# Mutating a minibinder against a DinB-like protein

The target is a DinB-like domain-containing protein from Deinococcus.

Target sequence: MNEVLKEFQETLESAHQKLYAMPAALTDAPWAQGKWTRKQVLGHLIDSASTNHQRFVRGQLADHAVIPGYHPDAWVEVQKYQELPWLTILNLWYAYNQHLLGIASKIPAEKYGNVIQIAGETFEAPLQWWVTDYVRHLRHHLGQIFSGLDSDDTTSG

Starting binder sequence: SLLEQFLEYYKILKEEVDETYDEKAWQLYSRFEEVYEAYEKIKKNEKFKIKEFFSEDIIKNLIKNFKKYVKNNPDFKEDYIDEIEEE

Structure prediction before any mutation:
């Protein structure tokens, strides 16, 4: 778990700098042809943070918690992230994830085995899995946002 | 064969989660990715037989869940129908 939390922290610090420096034209553009725009993907990461906020907190308060899932497409559509300034989306995403990192870093080890089940589904997993999955999901979508932008990454020879 | 099906379905799911933001698709992919990461670590060590380390029940359940997901999602089904329905 400590390696996952370190990865979470490093991801937030690295991504924040790159997101802040992103040209406005790219933020309004799809990350690939026919896909969501970068605003929509980052907005989806706010929605993921909101959903997992419930899991991280409620998972510590019961041996077995049943918590609603969400509908990513519908949530992005209703919230109209495309109409928001980039910095509005970015600042909320970063601040919320800093809070989630703080929560996750303080989960007592004996709470990691508490089970979280998605309401209306048979799928369930321990809190430890949900924290790991959150970071995996976060990194996946950040990879989409940065797709085609990593050309400045230089390798030392 | 179970391992070959798993690896094939993992590749399919990895592409699918870039085509959709469906939470069920992501959760299924994430479960495959967890198992795949463990498989790669064992493969690099060359000290274990892969089948002796993995529960066949875990892999069978993931394959079953993949097939169920495809049947319930018609848009996904068009690209993979021949490989999946022959089971």
């Amino acid at each position: 778990m400590n390696e996952v939390l370190k990865e979470f922290q490093e991801t937030l610090e690295s991504a924040h700098q790159k997101l802040y420096a992103m040209p406005a034209a790219l933020t309004d553009a799809p990350w690939a042809q026919g896909k969501w725009t970068r605003k929509q993907v980052l907005g989806h990461l706010i929605d993921s943070a909101s959903t997992n906020h419930q899991r991280f907190v409620r998972g510590q308060l019961a041996d077995h918690a049943v918590i609603p899932g969400y509908h990513p497409d519908a949530w992005v559509e209703v919230q109209k992230y495309q109409e928001l300034p980039w910095l509005t989306i970015l600042n909320l995403w970063y601040a919320y994830n800093q809070h989630l990192l703080g929560i996750a870093s303080k989960i007592p080890a004996e709470k990691y085995g508490n089970v979280i089940q998605i309401a209306g589904e048979t799928f369930e997993a321990p809190l430890q899995w949900w924290v790991t999955d959150y970071v995996r999901h976060l990194r996946h979508h950040l990879g989409q946002i940065f797709s085609g932008l990593d050309s400045d990454d230089t390798t030392s020879g | 064969s179970l391992l070959e099906q798993f690896l094939e379905y993992y590749k399919i799911l990895k592409e699918e989660v870039d085509e959709t933001y469906d939470e069920k698709a992501w959760q299924l992919y994430s479960r495959f990715e967890e198992v795949y990461e463990a498989y790669e670590k064992i493969k690099k060590n060359e000290k274990f037989k892969i089948k002796e380390f993995f529960s066949e029940d875990i892999i069978k359940n993931l394959i079953k869940n993949f097939k169920k997901y495809v049947k319930n999602n018609p848009d996904f089904k068009e690209d993979y129908i021949d490989e999946i329905e022959e089971e």

Nothing here was measured in a binding experiment; all structures and outcomes are computed predictions.

## 1. E33A

Does E33A hurt or help binding to the target? It is predicted to help. In the binder's second helix, E33 rests against the target's R136, and the smaller alanine keeps that contact, while binder K24 loses its salt bridge to target E121. These contacts do not explain the gain, though alanine's preference for helices may contribute. This mutant becomes the best design so far.

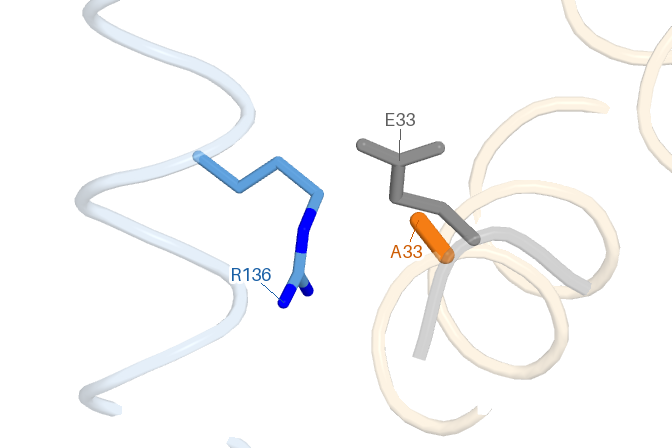
E33A beside target R136, with the old side chain gray, the new one orange and the target residue blue. Dashes in these pictures mark polar contacts in a single prediction; only those that persist from model to model count as bonds in the text.

## 2. E23L and E34I

With E23L and E34I, would the binder hold the target more firmly? No, it is expected to hold far less firmly, and no reliable bound structure emerges. In the second helix, E23 forms a salt bridge with target R55 and a hydrogen bond with the backbone of target Y70, while E34 hydrogen-bonds to target W129. Hydrocarbon side chains can make none of these bonds, so either mutation could be responsible.

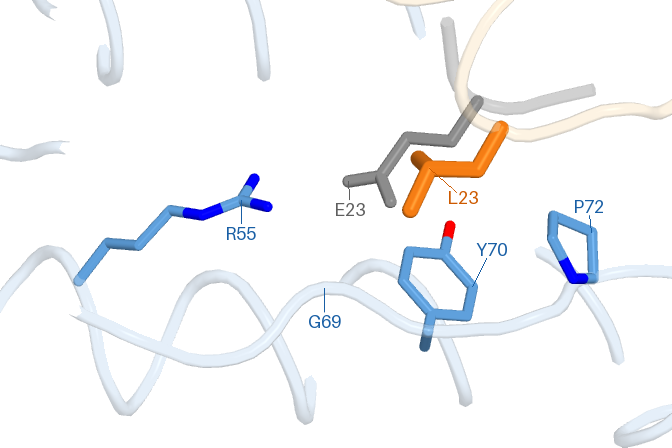
E23L with target R55, G69, Y70 and P72.

## 3. D18E

Does D18E bring stronger binding than the best design so far? No, predicted binding is about equal, and D18 stays. At this first-helix position, glutamate keeps the backbone hydrogen bond to target K35 and the bond to Q144, but loses the target's W31 and H140. Binder K24 regains its salt bridge to target E121, which may offset the loss.

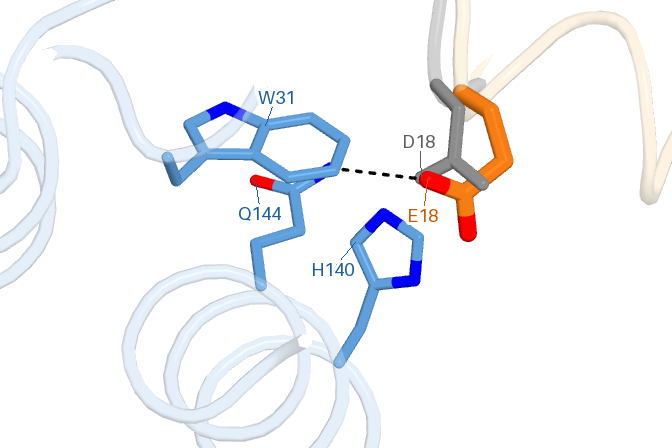
D18E with target W31, H140 and Q144.

## 4. D18A and Q27Y

Is the binder improved by D18A and Q27Y? It appears not; modelled binding worsens. In the second helix, Q27 only grazes the target, whereas tyrosine hydrogen-bonds to its R55 and lies against I118, W129 and W130. Alanine, however, gives up D18's hydrogen bonds to target K35, H140 and Q144, a loss that may outweigh the new contacts.

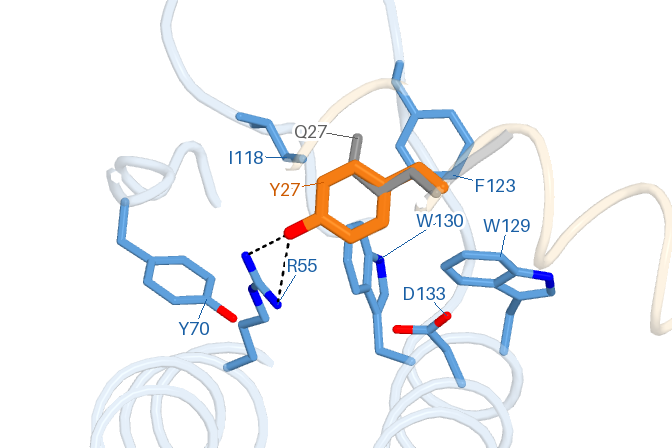
Q27Y among target residues including R55, I118, W129 and W130.

## 5. Y21F and W26R

Does the mutant with Y21F and W26R represent an improvement? No, a large predicted regression, with the binder's placement left uncertain. Phenylalanine lacks the hydroxyl with which loop residue Y21 can bond to the backbone of target W36. In the second helix, W26 hydrogen-bonds to target D133 and lies against R136, H137 and H140, where another positive charge may be unwelcome.

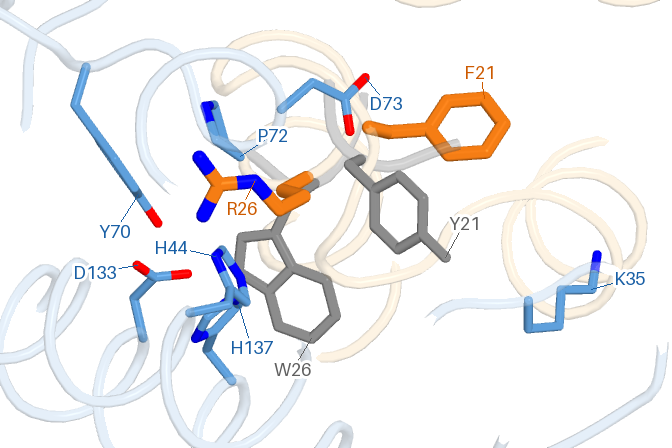
W26R and Y21F laid onto the earlier design's pose, near target residues including D73, D133 and H137.

## 6. E19K

Does E19K help binding or hurt it? It hurts badly in the prediction, which yields no dependable complex. E19, in the first helix, forms a salt bridge with target K35. Reversing its charge probably turns attraction into repulsion.

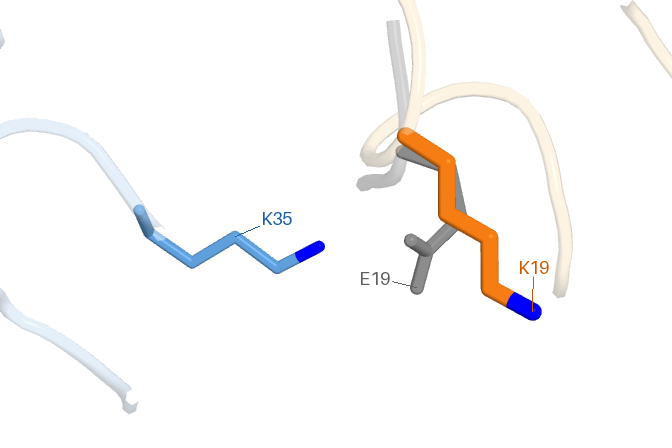
E19K laid onto the earlier design's pose, beside target K35.

## 7. Q27P

Would Q27P give the binder a firmer grip? No, the computed grip is much weaker, with no convincing bound arrangement. Q27 only brushes target residues such as F123, W129 and W130, so there is little contact to lose. More likely, proline, which cannot donate a backbone hydrogen bond, distorts the second helix.

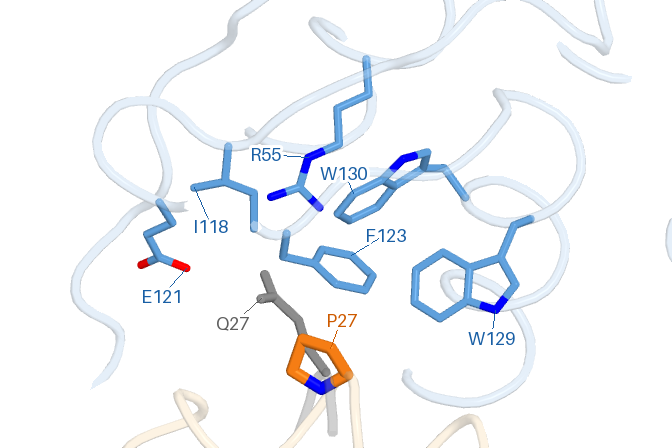
Q27P with target residues including F123, W129 and W130.

## 8. D18F and R31I

Do D18F and R31I strengthen binding? No, predicted binding weakens sharply, and the binder cannot be placed reliably. Phenylalanine is bulky and cannot replace D18's hydrogen bonds to target H140 and Q144. Isoleucine shortens a second-helix side chain that lies along target F123 and W129. The two effects cannot be separated here.

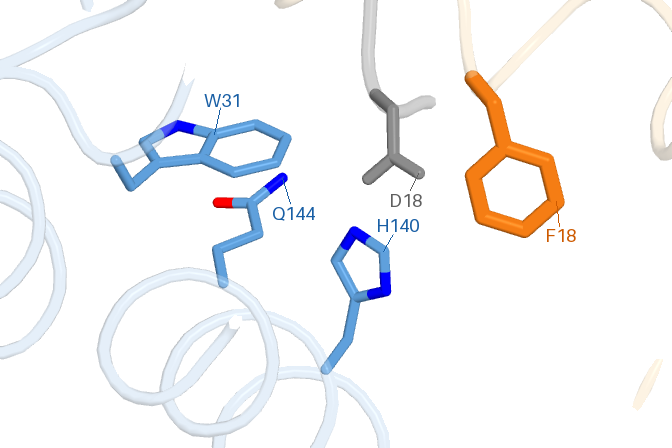
D18F with target W31, H140 and Q144.

## 9. D18Q and W26Y

Is the binder better for having D18Q and W26Y? Apparently not; modelled binding is far worse and its geometry uncertain. Glutamine removes the binder's negative charge beside target H140 and Q144. Tyrosine is still aromatic, but may be unable to both reach target D133 and cover R136, H137 and H140 as tryptophan does. Either change could account for the drop.

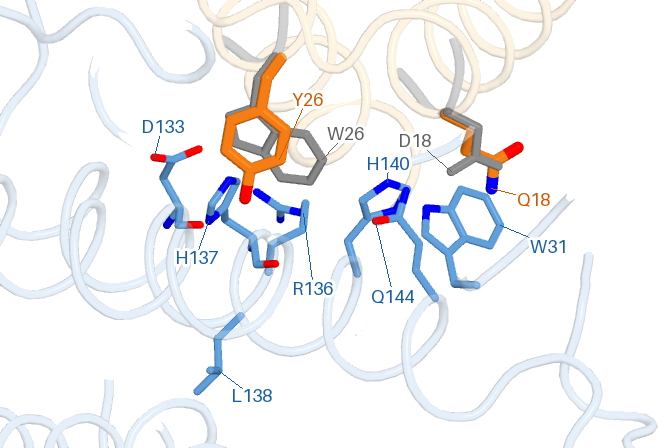
W26Y and D18Q laid onto the earlier design's pose, with target residues including D133, H137, H140 and Q144.

## 10. K41Y

Is the K41Y mutant an improvement in binding? No, it is computed to be a major step back. K41, further along the second helix, forms a salt bridge with target E3, whereas tyrosine finds no lasting partner on the target. That charge pair seems to matter.

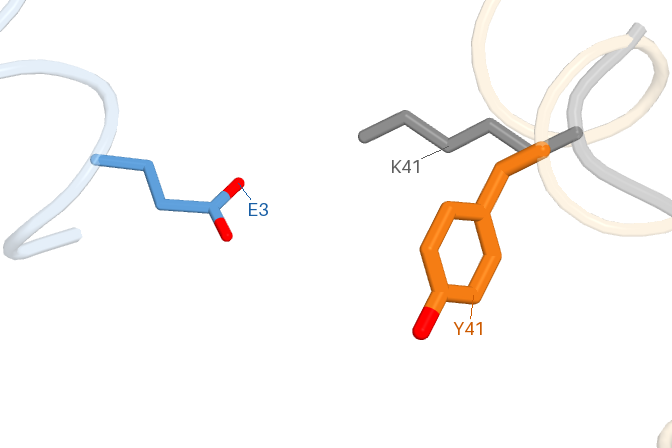
K41Y with target E3.

## 11. E19D and Y29L

Do E19D and Y29L hurt or help? They are predicted to hurt a great deal. D19 keeps the salt bridge to target K35, and L29, in the second helix, loses only a glancing contact with target R136. Elsewhere, binder D18 loses its backbone bond to target K35, and binder R31 comes away from target W129. The binder may have shifted, though which mutation would cause this is unclear.

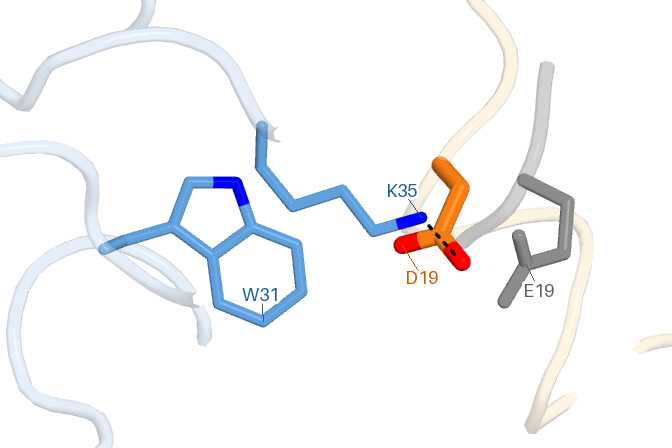
E19D with target W31 and K35.

## 12. R31L and A33G

Would the binder hold on more tightly with R31L and A33G? No, less tightly, according to the prediction. Leucine preserves R31's contacts with target F123 and W129, but glycine loses touch with target R136, and binder S30 no longer rests on W129. Glycine may also loosen the helix, although neither mutation is tested alone.

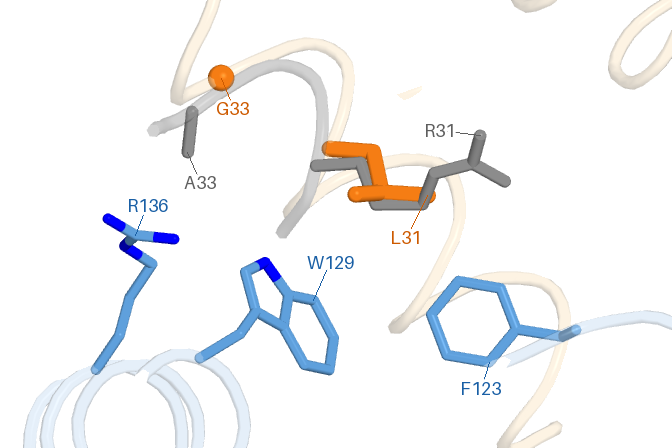
R31L and A33G with target F123, W129 and R136.

## 13. E34D

Does E34D lead to stronger binding? No, computed binding roughly matches the best design so far, which keeps E34. The shorter acid trades a hydrogen bond to target W129 for a salt bridge with target R136, apparently an even exchange.

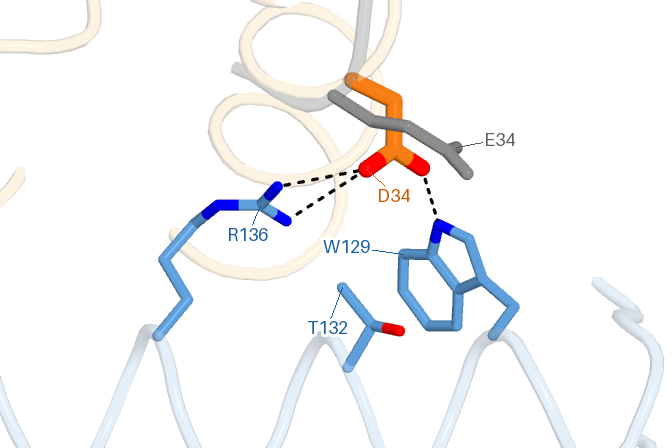
E34D with target W129, T132 and R136.

## 14. D18W

Does D18W improve the binder? It seems not; predicted binding falls steeply, leaving no trustworthy bound structure. D18 sits against target W31 and hydrogen-bonds to H140 and Q144. A large, uncharged ring system probably neither fits that space nor satisfies those polar partners.

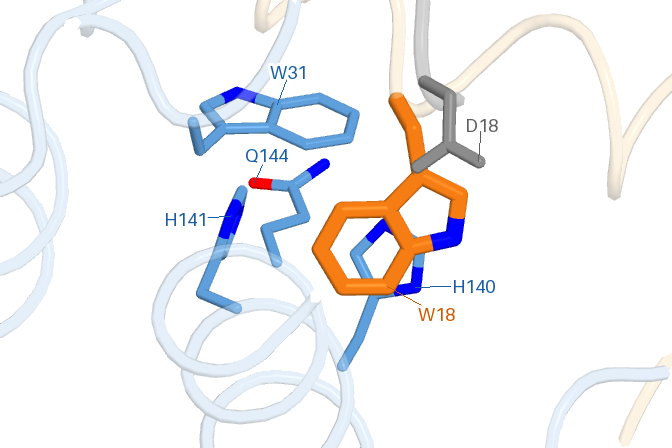
D18W laid onto the earlier design's pose, with target W31, H140, H141 and Q144.

## 15. S30L

Does the S30L mutant mark an advance? No, a severe predicted setback, with no clear placement on the target. In the second helix, S30 nestles against target W129 and hydrogen-bonds to D133 and R136. Leucine has no hydroxyl and likely crowds the site.

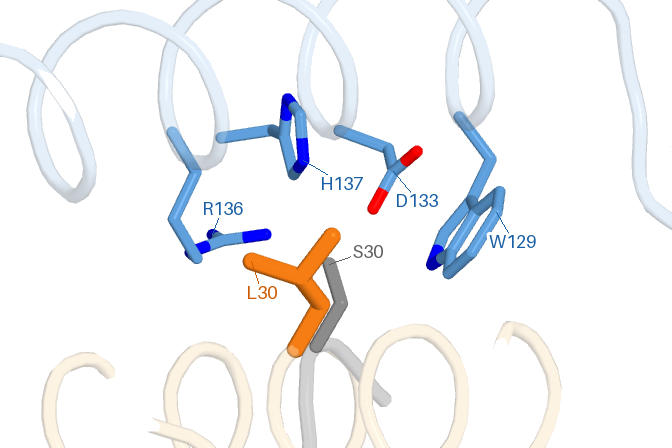
S30L laid onto the earlier design's pose, with target W129, D133, R136 and H137.

## 16. Y21H and Q27L

Do Y21H and Q27L help or hurt? They are predicted to help. Histidine stays against target W36, exchanging the bond to its backbone for contact and a hydrogen bond with target D73. Leucine settles against target F123, W129 and W130, an aromatic patch that should suit it better than polar glutamine. Binder K24 also regains target E121, and binder R31 bonds to the backbone of target E124. Either mutation may drive the gain, and both join E33A in the best design so far.

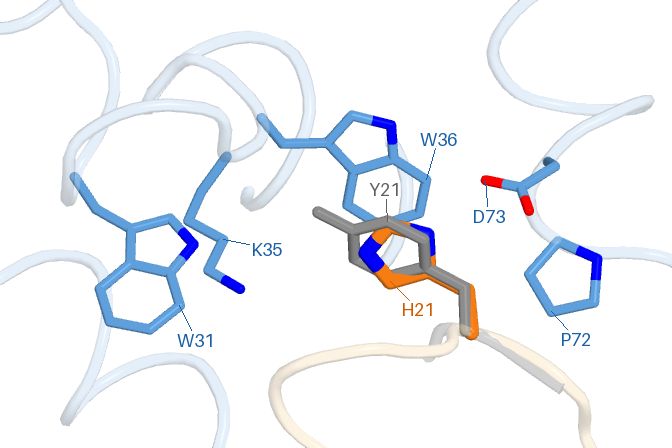
Y21H with target residues including W36, P72 and D73.

## 17. S30W

Would S30W make the binder hold more firmly? No, its expected hold is far weaker. Tryptophan touches target R136 but loses serine's hydrogen bonds to D133 and R136 and its contact with W129. Binder A33 and E37 also part from target R136, and binder D18 from target W31, suggesting that the bulky ring pries the surfaces apart. S30 stays.

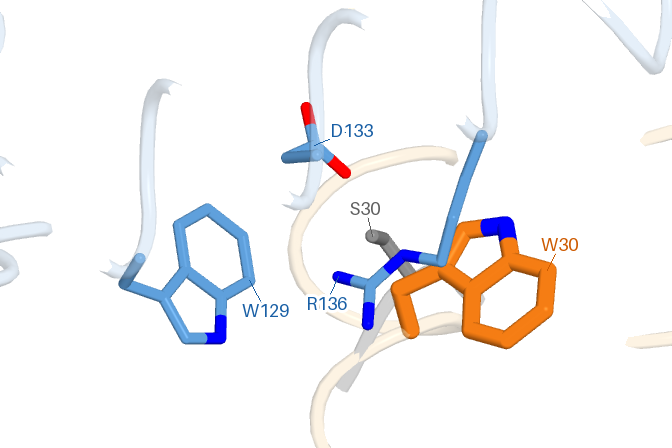
S30W with target W129, D133 and R136.

## What the target wants from a binder

The best design overall carries Y21H, Q27L and E33A. It is predicted to bind far better than the starting binder, with a confidently modelled interface.

Final binder sequence: SLLEQFLEYYKILKEEVDETHDEKAWLLYSRFAEVYEAYEKIKKNEKFKIKEFFSEDIIKNLIKNFKKYVKNNPDFKEDYIDEIEEE

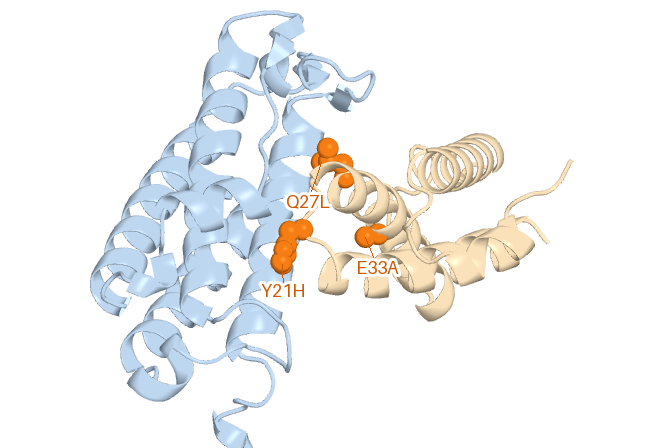
The final complex, with the target pale blue, the binder pale orange and the Y21H, Q27L and E33A side chains as orange spheres.

In the binder's first helix and loop, the predictions favor an acid at 18 for target H140 and Q144, and another at 19 for target K35. Histidine at 21 reaches target D73, though its benefit is seen only together with L27.

In the second helix, they favor small, polar S30 beside target D133 and R136, alanine at 33, either acid at 34, and K41 opposite target E3. The best design also sets hydrophobic L27 against target F123, W129 and W130, pairs E23 with target R55, lays W26 across target R136, H137 and H140, and rests R31 on target F123 and W129. The evidence for these last four choices comes from double mutants and is less direct.

The predictions argue against bulky side chains at binder positions 18 and 30, a positive charge at 19, proline at 27, and trading the charge at 41 for an aromatic ring.